Biochemist: The target is an immunoglobulin V-set domain-containing protein from Oryzias.

Target sequence: MTHFHVSGIFNHWCFQAEKTCFVQTCFKIFKWTLTVNTNITVEKGSDVNIPCQFSYPEKHHTQDVKVYWKTDGTSVCSKTDNDKMAFVFHPNQTCVLPEYRGRTKLIGNETSGDCSLQIMNITMGGVIYVRIVAKGDQNSFKKQNVSISLKGENPSQT

Starting minibinder: LYTEADMRRDLRELQRMNERIEQGKGSDATRRLEDEFNEFFQRFMQRRFERQLRERASGSSSQ

Predicted starting complex, target first:
């Protein structure tokens, strides 16, 4: 069982090598980081799970950390934000692009640094990225984006 | 291949680096140690992530 505790002074990371071993290793994180699979090929109509992990500096830790997934476009829900792009995932479904509305959800615990996304019944490929909003800082991982391709569709097809 | 023993070794190194950073708090040497920690941590997280993906490919989705 692995935990990130995102409130208080420290990230708490527990590595369990075997079911009977409880080893805790604690350290402070100093930079925004993301781990995500950048190229995903799936079949049209399938459910897609996108594993995603993030960490951020201790000074910005909060139990109220927010995870969003975004893509090209604009959104009225972003008009007061420094990232104006459109939403693939947002807690308010009216903010989500019509082609994703009702079909995306977070499948992990964002307070533990889990940004994993599920896209149900996927109908189109595209490029998406994660945005994290914490206490007093936020980050959009635009360069560590996820490219989703549908089987049998070449990248040159539009 | 990145094993469980490799991960334990990396976790101990991350902890050691973190302790050195806390001892030298506020110095220019601390900033270099933080950069080294961040680079090592990113590589550790990537290796762990790739190991997890490899395990799924060999254990469940190989049919």

Structural biologist: Every structure and outcome here is a prediction, and none rests on a binding measurement.

Biochemist: What happens with L14Y and E22H in the binder's first helix, plus E34L in its second?

Structural biologist: The modelled interface deteriorates. Originally, Leu14 rests on target Phe27, Glu34 rests on target Phe30, and Glu22 forms a salt bridge with target Lys28. Histidine would probably forfeit that charge pairing, but the mutant has no reliable placement, and the edits cannot be separated.

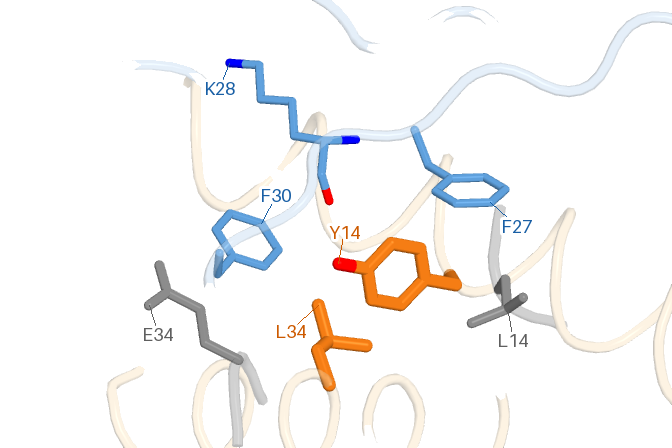
E34L and L14Y near target Phe27, Lys28 and Phe30, with old side chains gray, new ones orange and target residues blue. In every panel, a dashed line is a polar contact in that particular model; the text counts only contacts that most of the models share.

Biochemist: And I21N with F37H, one in each helix?

Structural biologist: This is expected to be a much weaker binder. Ile21 and Phe37 both lie against target Phe30, and Phe37 also covers target Phe27 and Ile29. Polar replacements plausibly suit this greasy patch poorly, though no trustworthy complex emerges to show it.

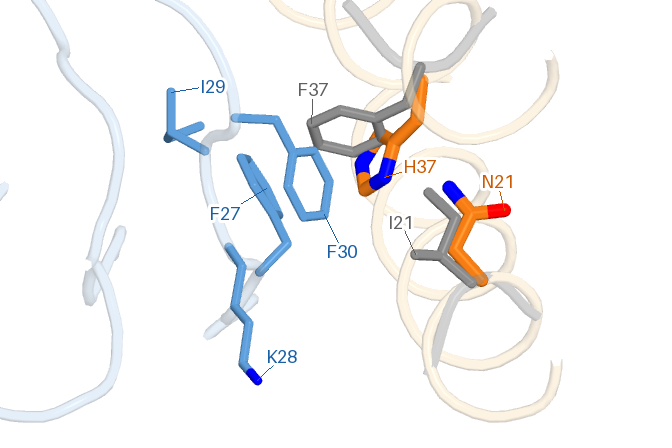
F37H and I21N beside target Phe27, Ile29 and Phe30.

Biochemist: What about E4Y, early in the first helix?

Structural biologist: It is computed to be highly unfavorable. Glu4 leans on Ala17 in a target loop, while the tyrosine version finds no dependable pose. That modest contact doesn't explain so large an effect.

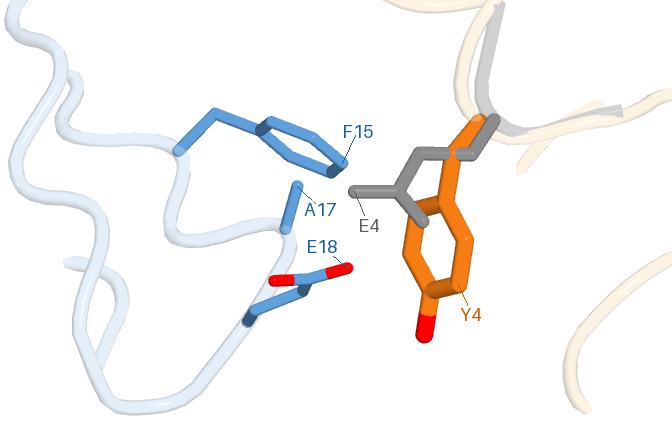
E4Y near target Phe15, Ala17 and Glu18.

Biochemist: How do Q42N and R56I fare in the second helix?

Structural biologist: The modelled interface deteriorates sharply. Gln42 only grazes target Thr33, and Arg56 target Pro51. The mutant's placement is uncertain, and those faint contacts leave the cause open.

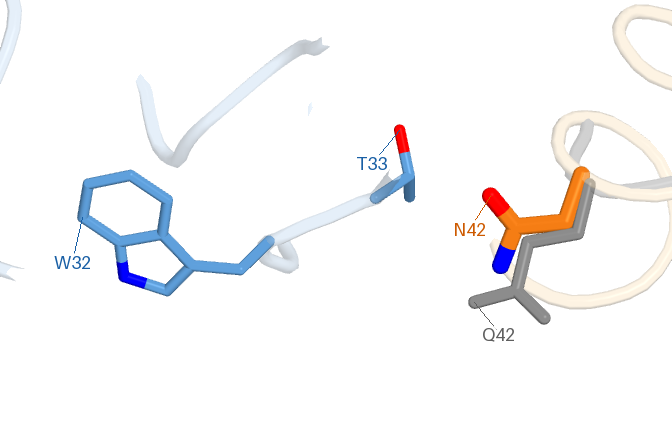
Q42N beside target Trp32 and Thr33.

Biochemist: What do L11A and E22D do in the first helix?

Structural biologist: Together they give what is expected to be a stronger binder, which becomes the running best. Leu11 lies across target Phe15, Thr25 and Phe27; alanine keeps Phe15 and Thr25. Asp22 preserves the salt bridge to target Lys28. New hydrogen bonds join binder Gln15 to the backbone of target Cys26, and binder Arg48 and Gln52 to target Gln53. Shorter side chains may let the helices settle better, though neither edit can take sole credit.

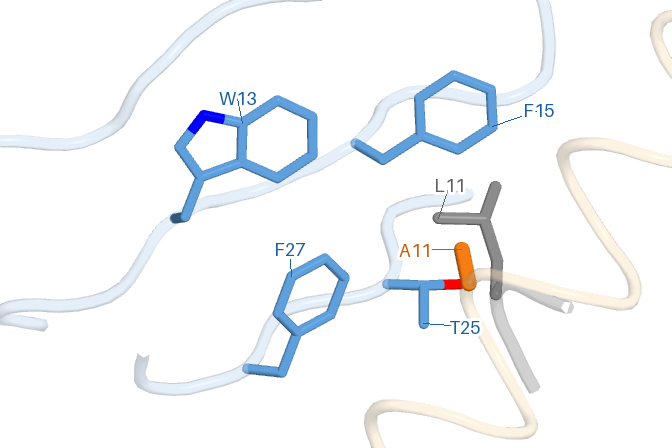
L11A among target Trp13, Phe15, Thr25 and Phe27.

Biochemist: Building on that, what about I21F in the first helix and F49L in the second?

Structural biologist: The pair is computed to be very unfavorable, with no convincing pose. In the running best, Ile21 meets target Phe30, and Phe49 spreads over target Thr35, Val36, Asn37 and Pro51. Both replacements are hydrophobic, so shape may matter at one site or both.

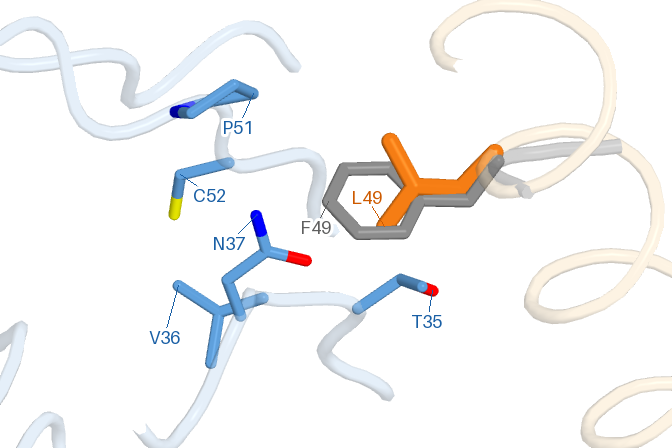
F49L near target Thr35, Val36, Asn37 and Pro51.

Biochemist: And N38S alone, in the second helix?

Structural biologist: The modelled interface deteriorates badly. Asn38 sits against Lys31 in a target loop, and with serine the binder cannot be placed reliably. That contact alone offers little explanation.

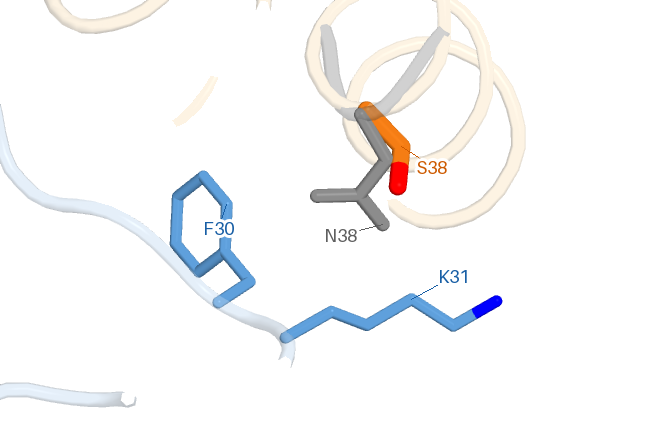
N38S beside target Phe30 and Lys31.

Biochemist: Farther along that helix, what comes of M45G, R48I and F49P?

Structural biologist: A far weaker binder is expected, and its position is unresolved. Met45 only brushes the target, but Arg48 lies on target Trp13 and hydrogen-bonds to target Gln53, which isoleucine's side chain cannot do. Phe49's broad ring goes too. Glycine and proline also tend to destabilize helices, so several causes are plausible.

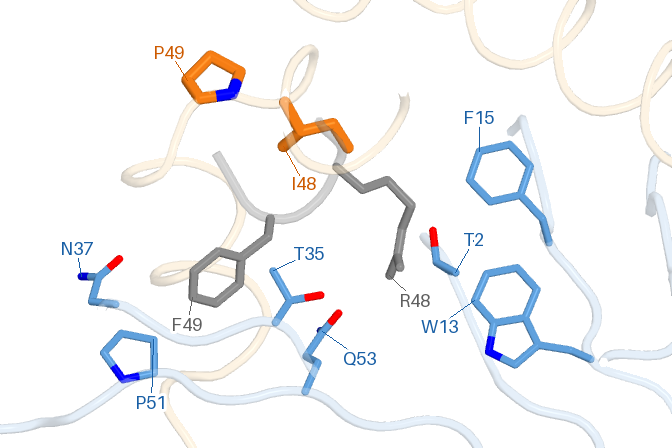
F49P and R48I near target Trp13, Thr35, Pro51 and Gln53.

Biochemist: What about R48T by itself?

Structural biologist: That edit is computed to be unfavorable. Threonine is probably too short to reach target Trp13 and Gln53 as arginine does, although there is no firm pose to confirm it.

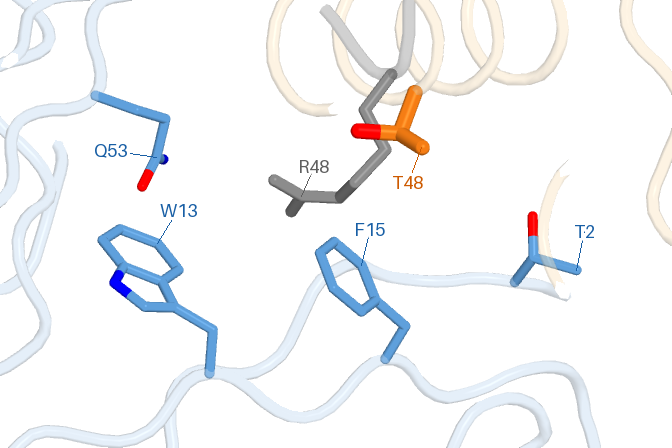
R48T near target Trp13, Phe15 and Gln53.

Biochemist: And Q46R, in the same helix?

Structural biologist: The modelled interface improves, and this mutant takes over as the running best. Gln46 scarcely reaches target Thr35. Arginine lies against it and hydrogen-bonds to target Asn37 and the backbone of target Val36. Its length and hydrogen-bond donors seem well suited to where this strand gives way to a loop.

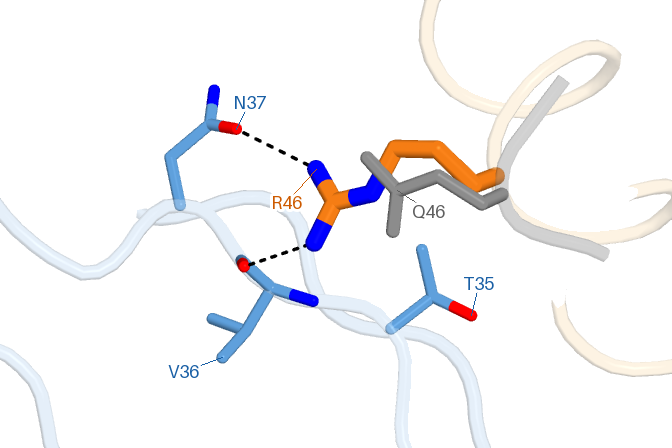
Q46R beside target Thr35, Val36 and Asn37.

Biochemist: What if E19A in the first helix joins N38S and E50D in the second?

Structural biologist: The combination is expected to be a stronger binder, and all three edits carry forward. Positions 19 and 50 make no lasting target contact before or after, and Ser38 meets target Lys31 as asparagine does. The gains lie elsewhere: binder Asp35 forms a salt bridge with that lysine, binder Arg8 reaches target Ala17, and binder Phe49 adds target Cys52. Since N38S alone is computed to be very unfavorable in an earlier design, its effect apparently depends on the surrounding sequence.

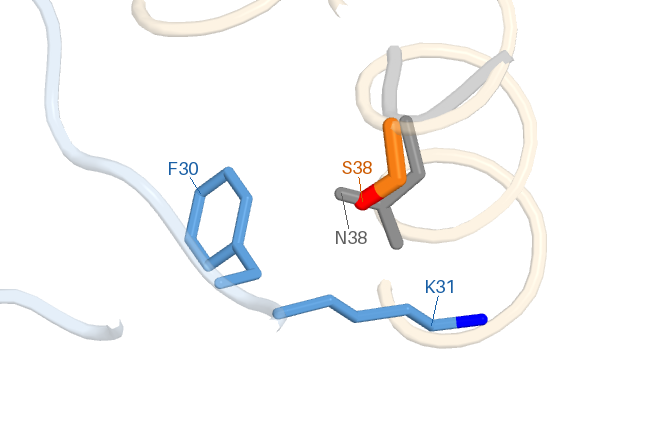
N38S with target Phe30 and Lys31.

Biochemist: How about L14G in the first helix, with M45T and L53Q in the second?

Structural biologist: The modelled interface is about as good as before, so the running best stays. Gly14 gives up most of leucine's contact with target Phe27, while Gln53 keeps leucine's contact with target Pro51. Unlike the loosely touching methionine, Thr45 rests on target Trp13 and hydrogen-bonds to target Thr35. Binder Phe41 gains target Thr33 and binder Arg48 settles on target Phe15, but binder Arg8 leaves target Ala17, and binder Arg51 nears the like-charged target Lys19. Gains and losses may cancel.

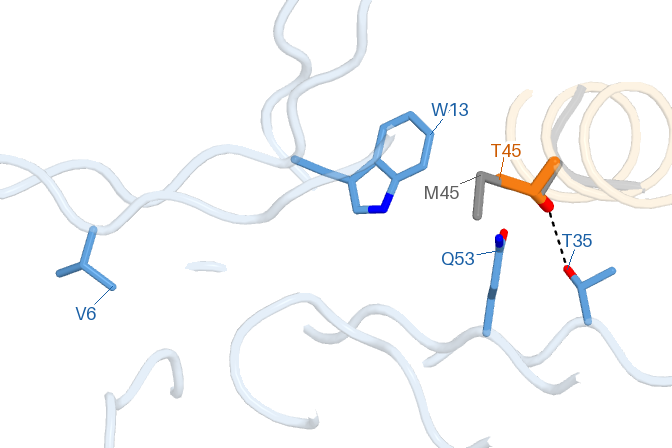
M45T among target Trp13, Thr35 and Gln53.

Biochemist: And L14G and M45T with M7E, in the first helix?

Structural biologist: That set is computed to be strongly unfavorable. Met7 lightly touches target Phe15 and Ala17, whereas glutamate makes no stable contact. Thr45 again bonds to target Thr35, and Gly14 again hardly meets target Phe27. The binder shifts, gaining some contacts but pulling its Ala11 and Gln15 off target Thr25 and its Arg8 off target Ala17. A charge beside a nonpolar patch is a plausible cause, though this mutant also differs from the previous one at position 53.

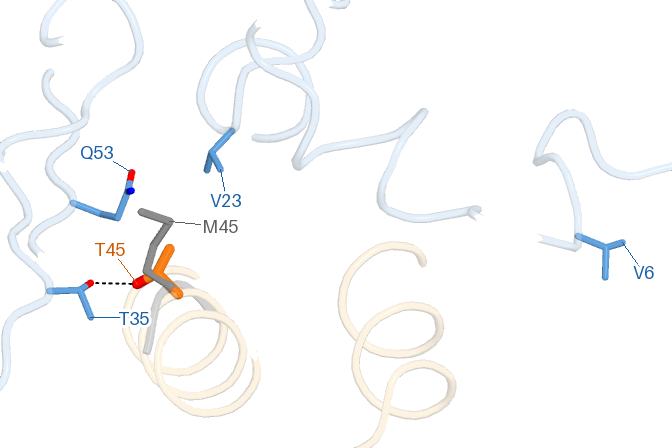
M45T near target Val23, Thr35 and Gln53.

Biochemist: What about Q52F, L53S and R56L, late in the second helix?

Structural biologist: The modelled interface deteriorates greatly. Binder Gln52 and Arg56 skim target Gln53 and Pro51, respectively, and their hydrophobic replacements hold on to nothing. Ser53 retains little of leucine's packing on Pro51, perhaps because it is too small. Binder Phe49 gains target Asn37, but binder Arg8 loses target Ala17.

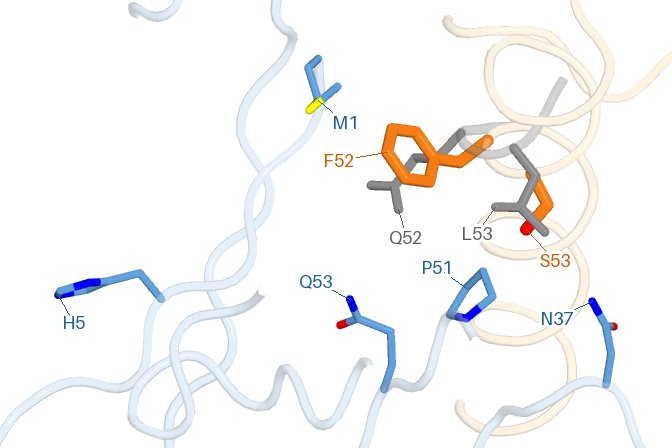
Q52F and L53S near target Asn37, Pro51 and Gln53.

Biochemist: And S38N, R48P and Q52R, all in that helix?

Structural biologist: Expect a much weaker binder, with no credible pose. In the running best, Ser38 meets target Lys31, while Arg48 and Gln52 just brush target Phe15 and Gln53, respectively. Proline could disrupt the helix, but its effect is not isolated.

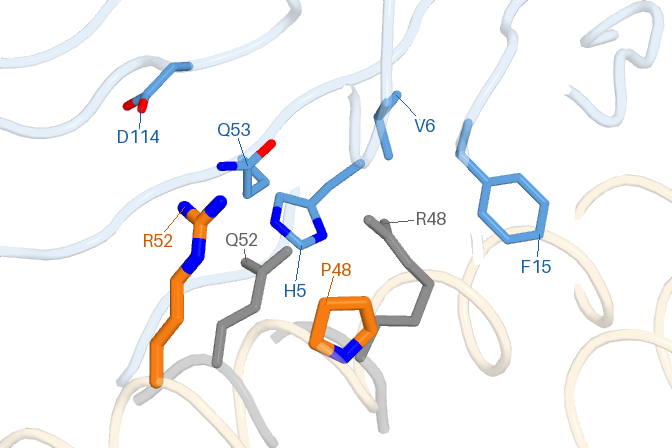
R48P and Q52R near target Phe15 and Gln53.

Biochemist: What does I21N do alone, in the first helix?

Structural biologist: It is computed to be severely unfavorable, leaving the binder's placement uncertain. Isoleucine offers target Phe30 a nonpolar surface that asparagine lacks. Phenylalanine here also belongs to a much poorer mutant, albeit with another edit, so both shape and greasiness may count.

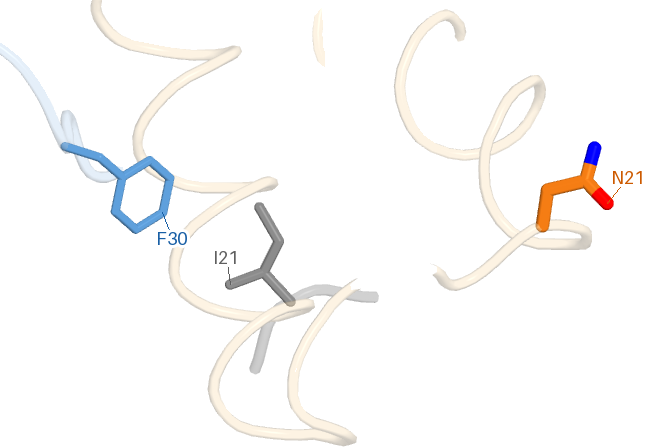
I21N beside target Phe30.

Biochemist: Which design comes out best overall?

Structural biologist: The one carrying L11A, E19A, E22D, N38S, Q46R and E50D. It is expected to be a far stronger binder than the start, and its interface is predicted with confidence.

Final sequence: LYTEADMRRDARELQRMNARIDQGKGSDATRRLEDEFSEFFQRFMRRRFDRQLRERASGSSSQ

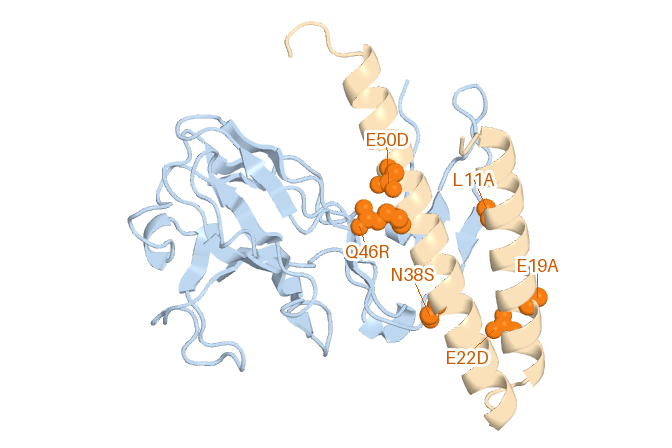
The whole final complex, with the target pale blue, the binder pale orange and side chains that differ from the start as orange spheres.

Biochemist: So what does this target want from a binder?

Structural biologist: The predictions favor nonpolar cover for target Phe27, Ile29 and Phe30, supplied by binder Leu14, Ile21, Phe37 and Phe41. Small Ala11 suffices against target Phe15 and Thr25, while binder Phe49 and Leu53 cover the area around target Pro51.

Around that packing, they favor acidic side chains at binder positions 22 and 35 for target Lys28 and Lys31, and binder Gln15 and Asn18 for hydrogen bonds to the target backbone. The clearest single gain is arginine at position 46, reaching target Val36 and Asn37.

They disfavor asparagine at binder position 21, tyrosine at 4 and threonine at 48. Combinations that put proline in the second helix or strip the ring from Phe49 also fare poorly, and serine at 38 appears acceptable only in a suitable sequence context.